# Side-chain swaps in an antibody against a polyubiquitin-like protein

An arginine stood out at the site, its long, charged side chain set in a short loop between a leucine and an aspartate. It belonged to the target, a polyubiquitin-like protein from jawed vertebrates (Gnathostomata), possibly represented here by a single domain.

Target sequence: MGKIFQVIIYGLRDEKIIIDLGSTEEEMNNTTVLELKTKIVLRLPGNSDSPEDLRLIFANKELKDSAKLSDYQIKDNSVILMILRLPGKN

Starting antibody Fv: VH: QVQLVQSGAEVKKPGASVKVSCKASGYTFTDYVINWVRQAPGQGLEWMGDIIFVFDYIQYDKKFQGRVTMTRDTSISTAYMELSRLRSDDTAVYYCARKSIGWKSPSGLGVWGQGTTVTVSS VL: DIQMTQSPSFLSASVGDRVTITCRASQGVRSYLAWYQQKPEKAPKRLIYAASKLASGVPSRFSGSGSGTEFTLTISSLQPEDFATYYCQQFQYVEFTFGQGTKLEIK

Here is the predicted structure of the unmutated complex.
């Protein structure tokens, strides 16, 4: 049984979510921000949020959808802030 | 006891800046979010922005972007809001308020400072 | 921005009355809504969070209900200390907007 690589998501709506990113560091490193947002939306209560409504913040940088987590030096158990904004908002 | 204590009233001329402080006690300052809210005389509450200490992340309402700067000094558990290029319609009471950062039900702004009156007049 | 519209803006009532104040969001905010009470020259005080949960120390005559776009604050039997201005605020999307307020006055 291998290790499970994960990140911890905090939301401003008092959400805390642990997201599993695979059993290898390579799987985590190659996960895109958009893939992470998709996994997060599936865990949120209710049913109408979409990945495009999420903004993810790590080390004071907003994460771009097409980037890989490793592009931001996100590692196992990294803590990421989640913000929901209306589509098309900065 | 959890408290947010704000700096005293300010009188300013148009074009000046004001910096309001908000000193926190009775809790772990970095585990929460400080929001800034203002209220013009006879008017409702207006959200200005927040600072999320553990993530070093700041959000401003568009109405204030370019004029407001929110900072903190964690060594003295104090948040600051600075508003520049003041106009007469910036006359208001400015509040800081605490919100939890998330692993519980949505809590809103549970602890408020006493407010700081800023008067802008020529 | 999500617009939060309260009704009525003013309400006159007597001690002992049942009072209902509504808050309507321009887009769905699920249950990410709080209610505040503010007395003159005082900071707001949180009454309700998560649309329906009573904050610590708030009397049980206060209750909240609703989800999505329409929310209600109810005071089941007004007391003299309840004459104040009431605000809703949404937390679904940044920016975290307030309603314009409802002033509750003694008749």

All structures and outcomes here were computed, not measured, and real binding may differ. Antibody residues carry H: for the heavy chain or L: for the light, and unprefixed residues are the target's. Numbering is sequential along each chain and follows no antibody scheme. Each variant was made from, and compared with, the best design so far, called the baseline.

## 1. H:Ile52→Met

The starting design could not be placed reliably on the target, so H:Ile52 in CDR-H2 had no assignable partners. With methionine, predicted binding was weaker. The placement stayed uncertain, leaving no contacts to explain the loss.

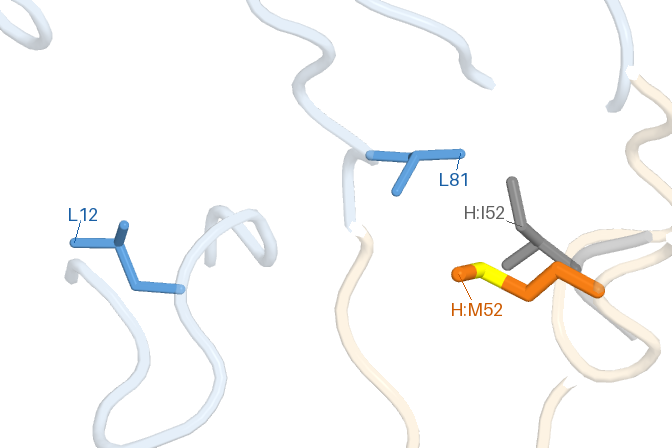
H:Ile52→Met is shown with the old side chain in gray, the new one in orange, and target Leu12 and Leu81 in blue. In every panel, a dashed line is a polar contact in that particular model; the text follows the consensus of the predictions, so the two can differ.

## 2. L:Tyr93→Ile

In CDR-L3, a branched aliphatic side chain replaced a tyrosine whose partners were likewise unknown. The swap was expected to hurt. No trustworthy complex emerged, so the cause remained open.

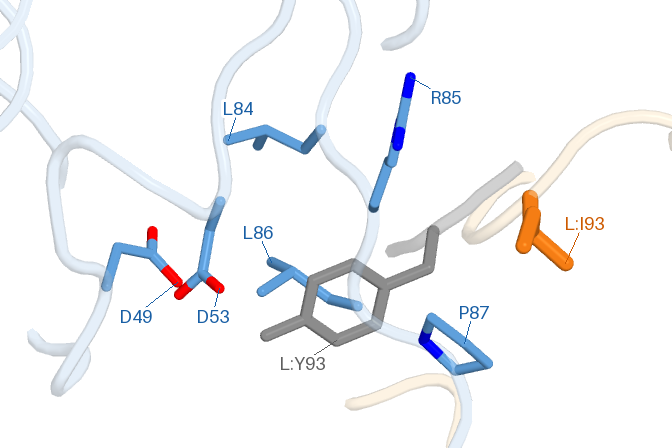
L:Tyr93→Ile is shown with target Asp49, Asp53 and Leu84 through Pro87.

## 3. L:Phe91→Tyr

This swap added a hydroxyl to a CDR-L3 ring with no defined contacts. Predicted binding became far stronger, and the variant became the baseline. The antibody now took a well-defined position, with L:Tyr91 against Arg13. Tyrosine probably suited this spot by offering the arginine an aromatic face with a more polar edge, although no hydrogen bond from the hydroxyl was seen.

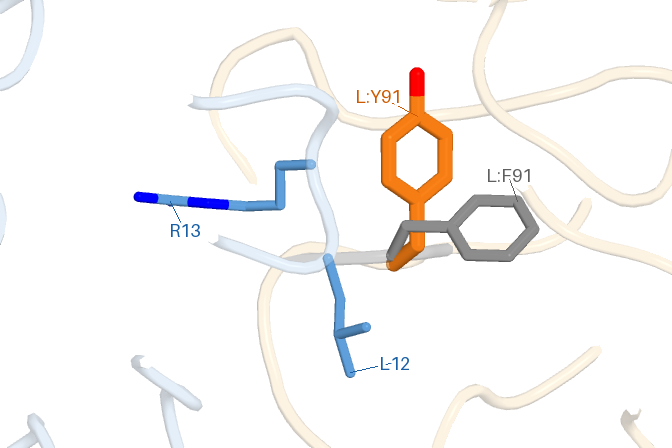
L:Phe91→Tyr is shown with target Leu12 and Arg13.

## 4. H:Trp103→Leu

The tryptophan in CDR-H3 rested against Lys16. Exchanging it for leucine left predicted binding about the same, and the baseline stood. Leucine lay against Glu15 and Lys16, while a salt bridge from L:Asp1 to Lys89 disappeared. The indole apparently offered little that a smaller side chain could not.

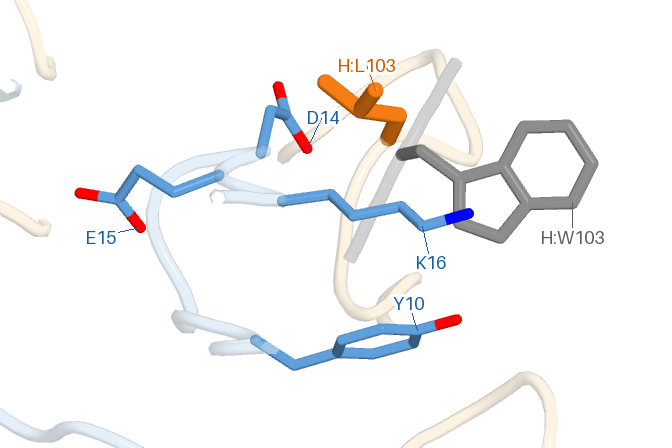
H:Trp103→Leu is shown with target Tyr10, Asp14, Glu15 and Lys16.

## 5. L:Tyr32→Thr

Threonine replaced a CDR-L1 tyrosine that, like L:Tyr91, leaned on Arg13. Predicted binding was far weaker. The complex lost its reliable placement, which suggested that the ring helped seat the arginine. Threonine kept a hydroxyl but had neither the reach nor the flat face.

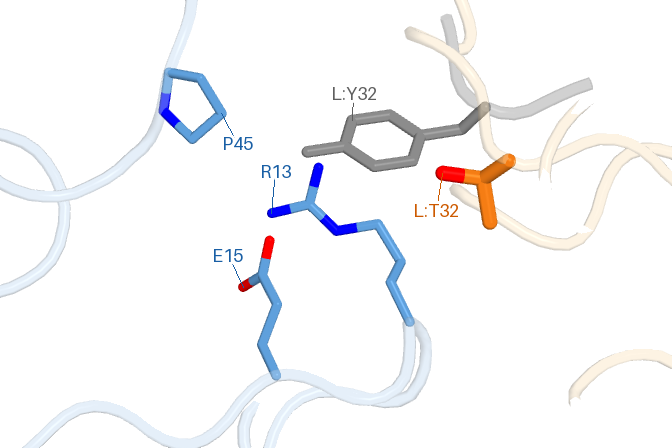
L:Tyr32→Thr is shown with target Arg13, Glu15 and Pro45.

## 6. H:Phe55→Tyr

H:Phe55 in CDR-H2 sat on a hydrophobic patch formed by Tyr10, Val79, Ile80 and Leu81. Adding a hydroxyl was expected to hurt badly. The ring shifted to Ile57, Phe58, Ala59 and Asn60, keeping Leu81, and the residue hydrogen-bonded to the Val79 backbone. Hydrogen bonds also appeared elsewhere, but H:Ile52 and H:Ile101 lost Leu12, and H:Tyr57 lost its bond to Arg85. Accommodating the longer, polar ring probably disturbed the surrounding fit.

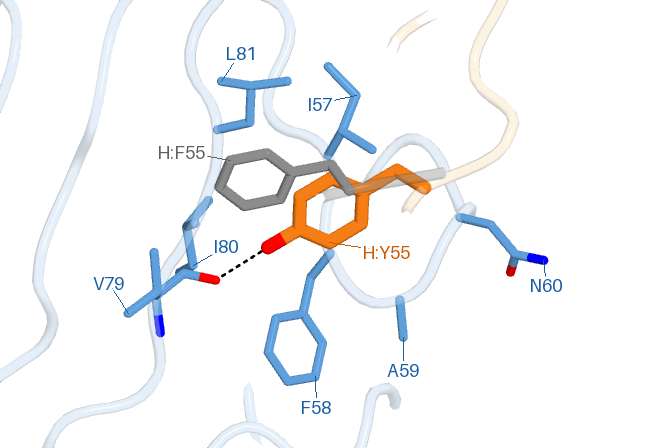
H:Phe55→Tyr is shown with target Ile57 through Asn60 and Val79 through Leu81.

## 7. H:Gln59→Phe

This CDR-H2 glutamine hydrogen-bonded to Arg85. Phenylalanine in its place gave weaker predicted binding. The ring reached Ile57 and Ile83 but could not keep that bond. H:Tyr57 gained Asn60 while losing Ile83 and its own bond to Arg85, and H:Phe55 left Tyr10. The new ring seemed to compete with its neighbor at the expense of polar contacts.

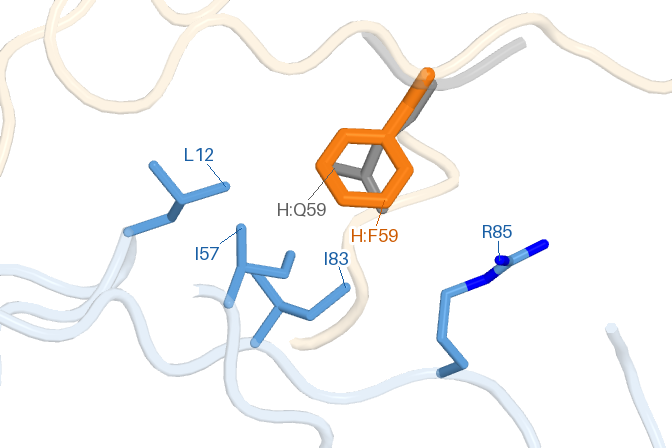
H:Gln59→Phe is shown with target Leu12, Ile57, Ile83 and Arg85.

## 8. H:Ser100→Thr

In CDR-H3, a serine hydrogen-bonded to Asp14 became threonine. Predicted binding hardly moved, so serine stayed. Threonine made the same bond, and its extra methyl group appeared to be simply tolerated.

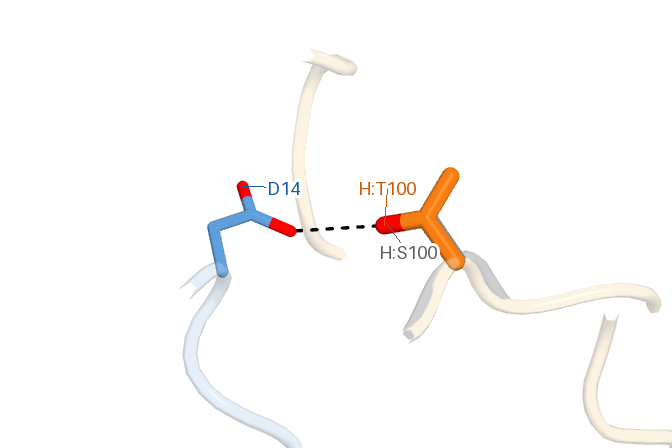
H:Ser100→Thr is shown with target Asp14.

## 9. H:Trp103→Gly

Here the side chain lying against Lys16 was removed altogether. The swap was expected to help and was carried forward. Glycine only grazed Asp14 and Glu15. Elsewhere L:Gln92 closed against Arg13, while H:Tyr57 lost its bond to Arg85 and H:Ile101 left Leu12. Since leucine had made no difference, the gain may have come from glycine's backbone freedom or from shedding the bulk entirely.

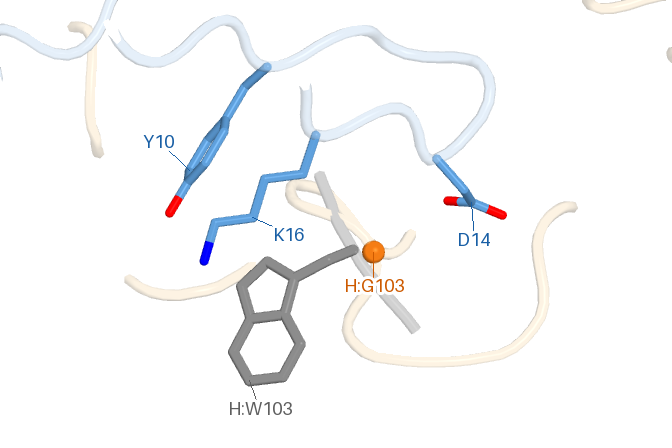
H:Trp103→Gly is shown with target Tyr10, Asp14 and Lys16.

## 10. H:Phe55→Ala

The ring covering Tyr10, Val79, Ile80 and Leu81 was cut back to a methyl group. Predicted binding was stronger, making this the new baseline. Alanine nestled against Ile57 and Leu81 and formed a backbone-to-backbone hydrogen bond with Asn60. H:Val54 took over Tyr10 and Val79, and L:Tyr93 gained Pro87. With alanine ahead of phenylalanine and tyrosine well behind, a small residue probably let the loop settle closer to the sheet.

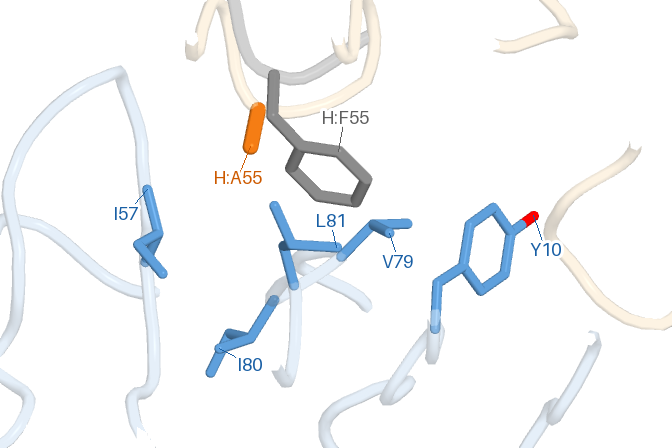
H:Phe55→Ala is shown with target Tyr10, Ile57 and Val79 through Leu81.

## 11. H:Val54→Trp

Tryptophan replaced the CDR-H2 valine that now touched Tyr10 and Val79. The result was weaker predicted binding. The indole kept those partners and added Ile80 and Leu81, and H:Ile101 gained Gly11, but H:Ile52 lost Leu12 and H:Ala55 lost Ile57. The bulk likely won its own contacts by lifting its neighbors away.

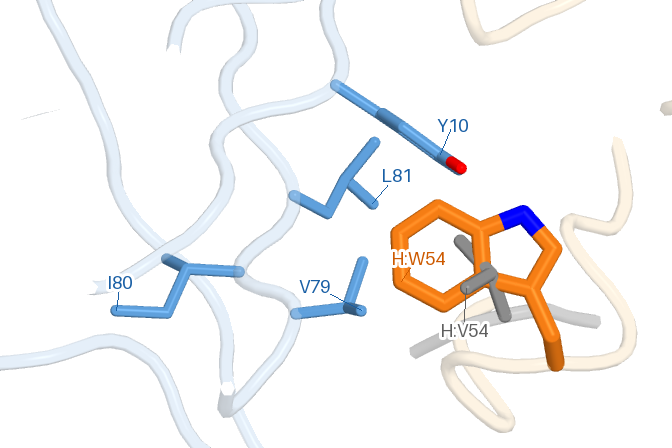
H:Val54→Trp is shown with target Tyr10, Val79, Ile80 and Leu81.

## 12. H:Ile52→Trp

In this baseline, H:Ile52 bridged Leu12 and Leu81. Tryptophan there was expected to hurt severely. It touched both leucines and Gly11, yet H:Ala55 lost Ile57, H:Asp56 lost Asn60, and the H:Gly103 backbone lost a hydrogen bond to Asp14. A new bond from H:Ser107 to Asp14 evidently did not compensate. Together with the earlier methionine result, this suggested a preference for a compact, branched side chain.

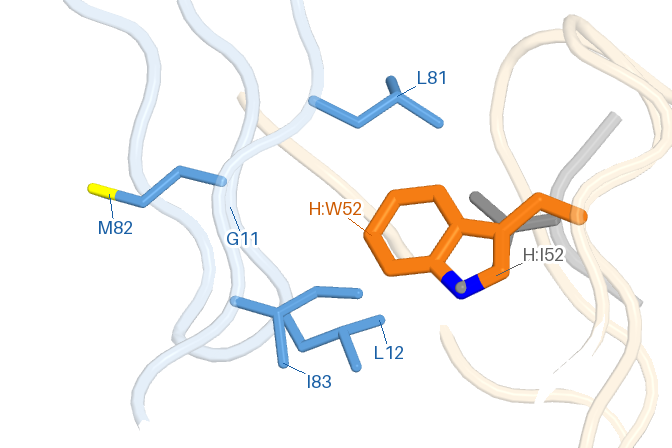
H:Ile52→Trp is shown with target Gly11, Leu12 and Leu81 through Ile83.

## 13. L:Val94→Asn

This CDR-L3 valine touched Ile83 and hydrogen-bonded through its backbone to that of Leu84. With asparagine, predicted binding was essentially unchanged, and valine was kept. The same contacts persisted, so the main chain probably mattered more than side-chain polarity.

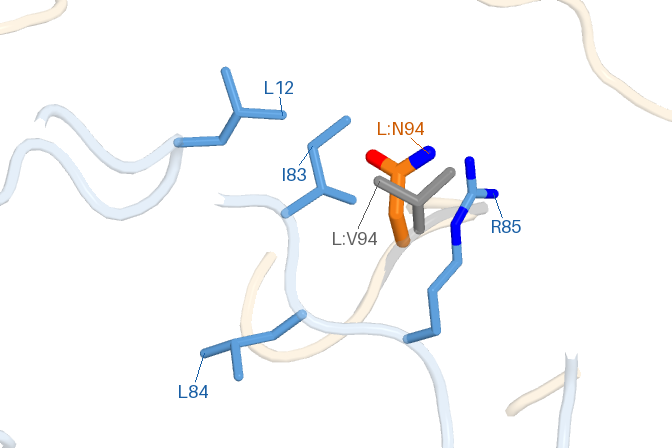
L:Val94→Asn is shown with target Leu12, Ile83, Leu84 and Arg85.

## 14. H:Ser100→Val

Valine removed the hydroxyl from the position that bonded to Asp14. The swap was expected neither to help nor to hurt, and it was not adopted. Valine merely brushed Asp14. Because serine, threonine and valine fared alike, the bond seemed dispensable, perhaps because nearby CDR-H3 backbone groups also held the aspartate.

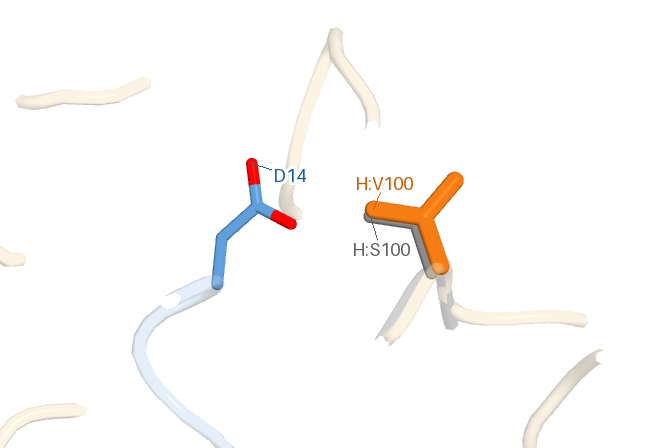
H:Ser100→Val is shown with target Asp14.

## 15. L:Arg30→Ile

The CDR-L1 arginine formed a salt bridge with Asp49 but also lay near the like charge of Arg13. Isoleucine left predicted binding at about the same level, so the baseline held. It made only glancing contact with Arg13, Pro45 and Asn47, while L:Val94 gained Arg85 and L:Glu95 formed a salt bridge with Lys89. Those gains and the relief of repulsion may have offset the lost attraction.

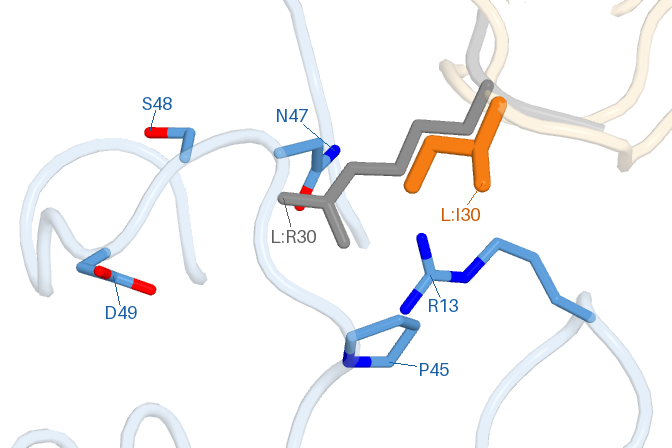
L:Arg30→Ile is shown with target Arg13, Pro45 and Asn47 through Asp49.

## The final design and what the target favored

The best design was variant 10, carrying L:Phe91→Tyr/H:Trp103→Gly/H:Phe55→Ala. Its predicted binding was far stronger than that of the start, and its interface was modelled with confidence.

Final sequence: VH: QVQLVQSGAEVKKPGASVKVSCKASGYTFTDYVINWVRQAPGQGLEWMGDIIFVADYIQYDKKFQGRVTMTRDTSISTAYMELSRLRSDDTAVYYCARKSIGGKSPSGLGVWGQGTTVTVSS VL: DIQMTQSPSFLSASVGDRVTITCRASQGVRSYLAWYQQKPEKAPKRLIYAASKLASGVPSRFSGSGSGTEFTLTISSLQPEDFATYYCQQYQYVEFTFGQGTKLEIK

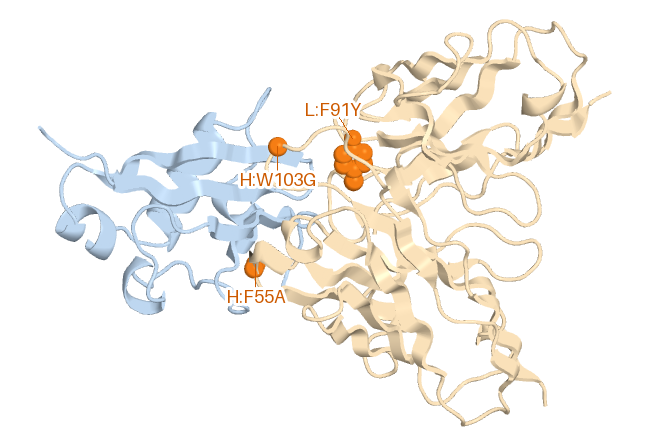
The whole final complex is shown with the target in pale blue, the binder in pale orange, and the side chains that differ from the start as orange spheres.

The predictions favored aromatic side chains around Arg13, specifically L:Tyr32 and L:Tyr91. Threonine at the former and phenylalanine at the latter fared far worse. On the hydrophobic surface of Tyr10, Leu12, Ile57, Val79 and Leu81, they favored compact nonpolar residues at H:Ile52, H:Val54 and H:Ala55, beside the ring of H:Tyr57, and preferred polar H:Gln59 to phenylalanine.

Asp14 was held largely by the backbone of H:Gly103, H:Lys104 and H:Ser105, with glycine preferred over either larger residue tried. Near the target's tail, L:Tyr93 lay along Leu84 through Pro87, and L:Val94 paired with the Leu84 backbone. H:Ser100, L:Val94 and L:Arg30 tolerated the swaps tested. Above all, the predictions argued against stripping a ring from beside Arg13 or adding bulk to CDR-H2, where larger side chains repeatedly gained contacts at their neighbors' expense.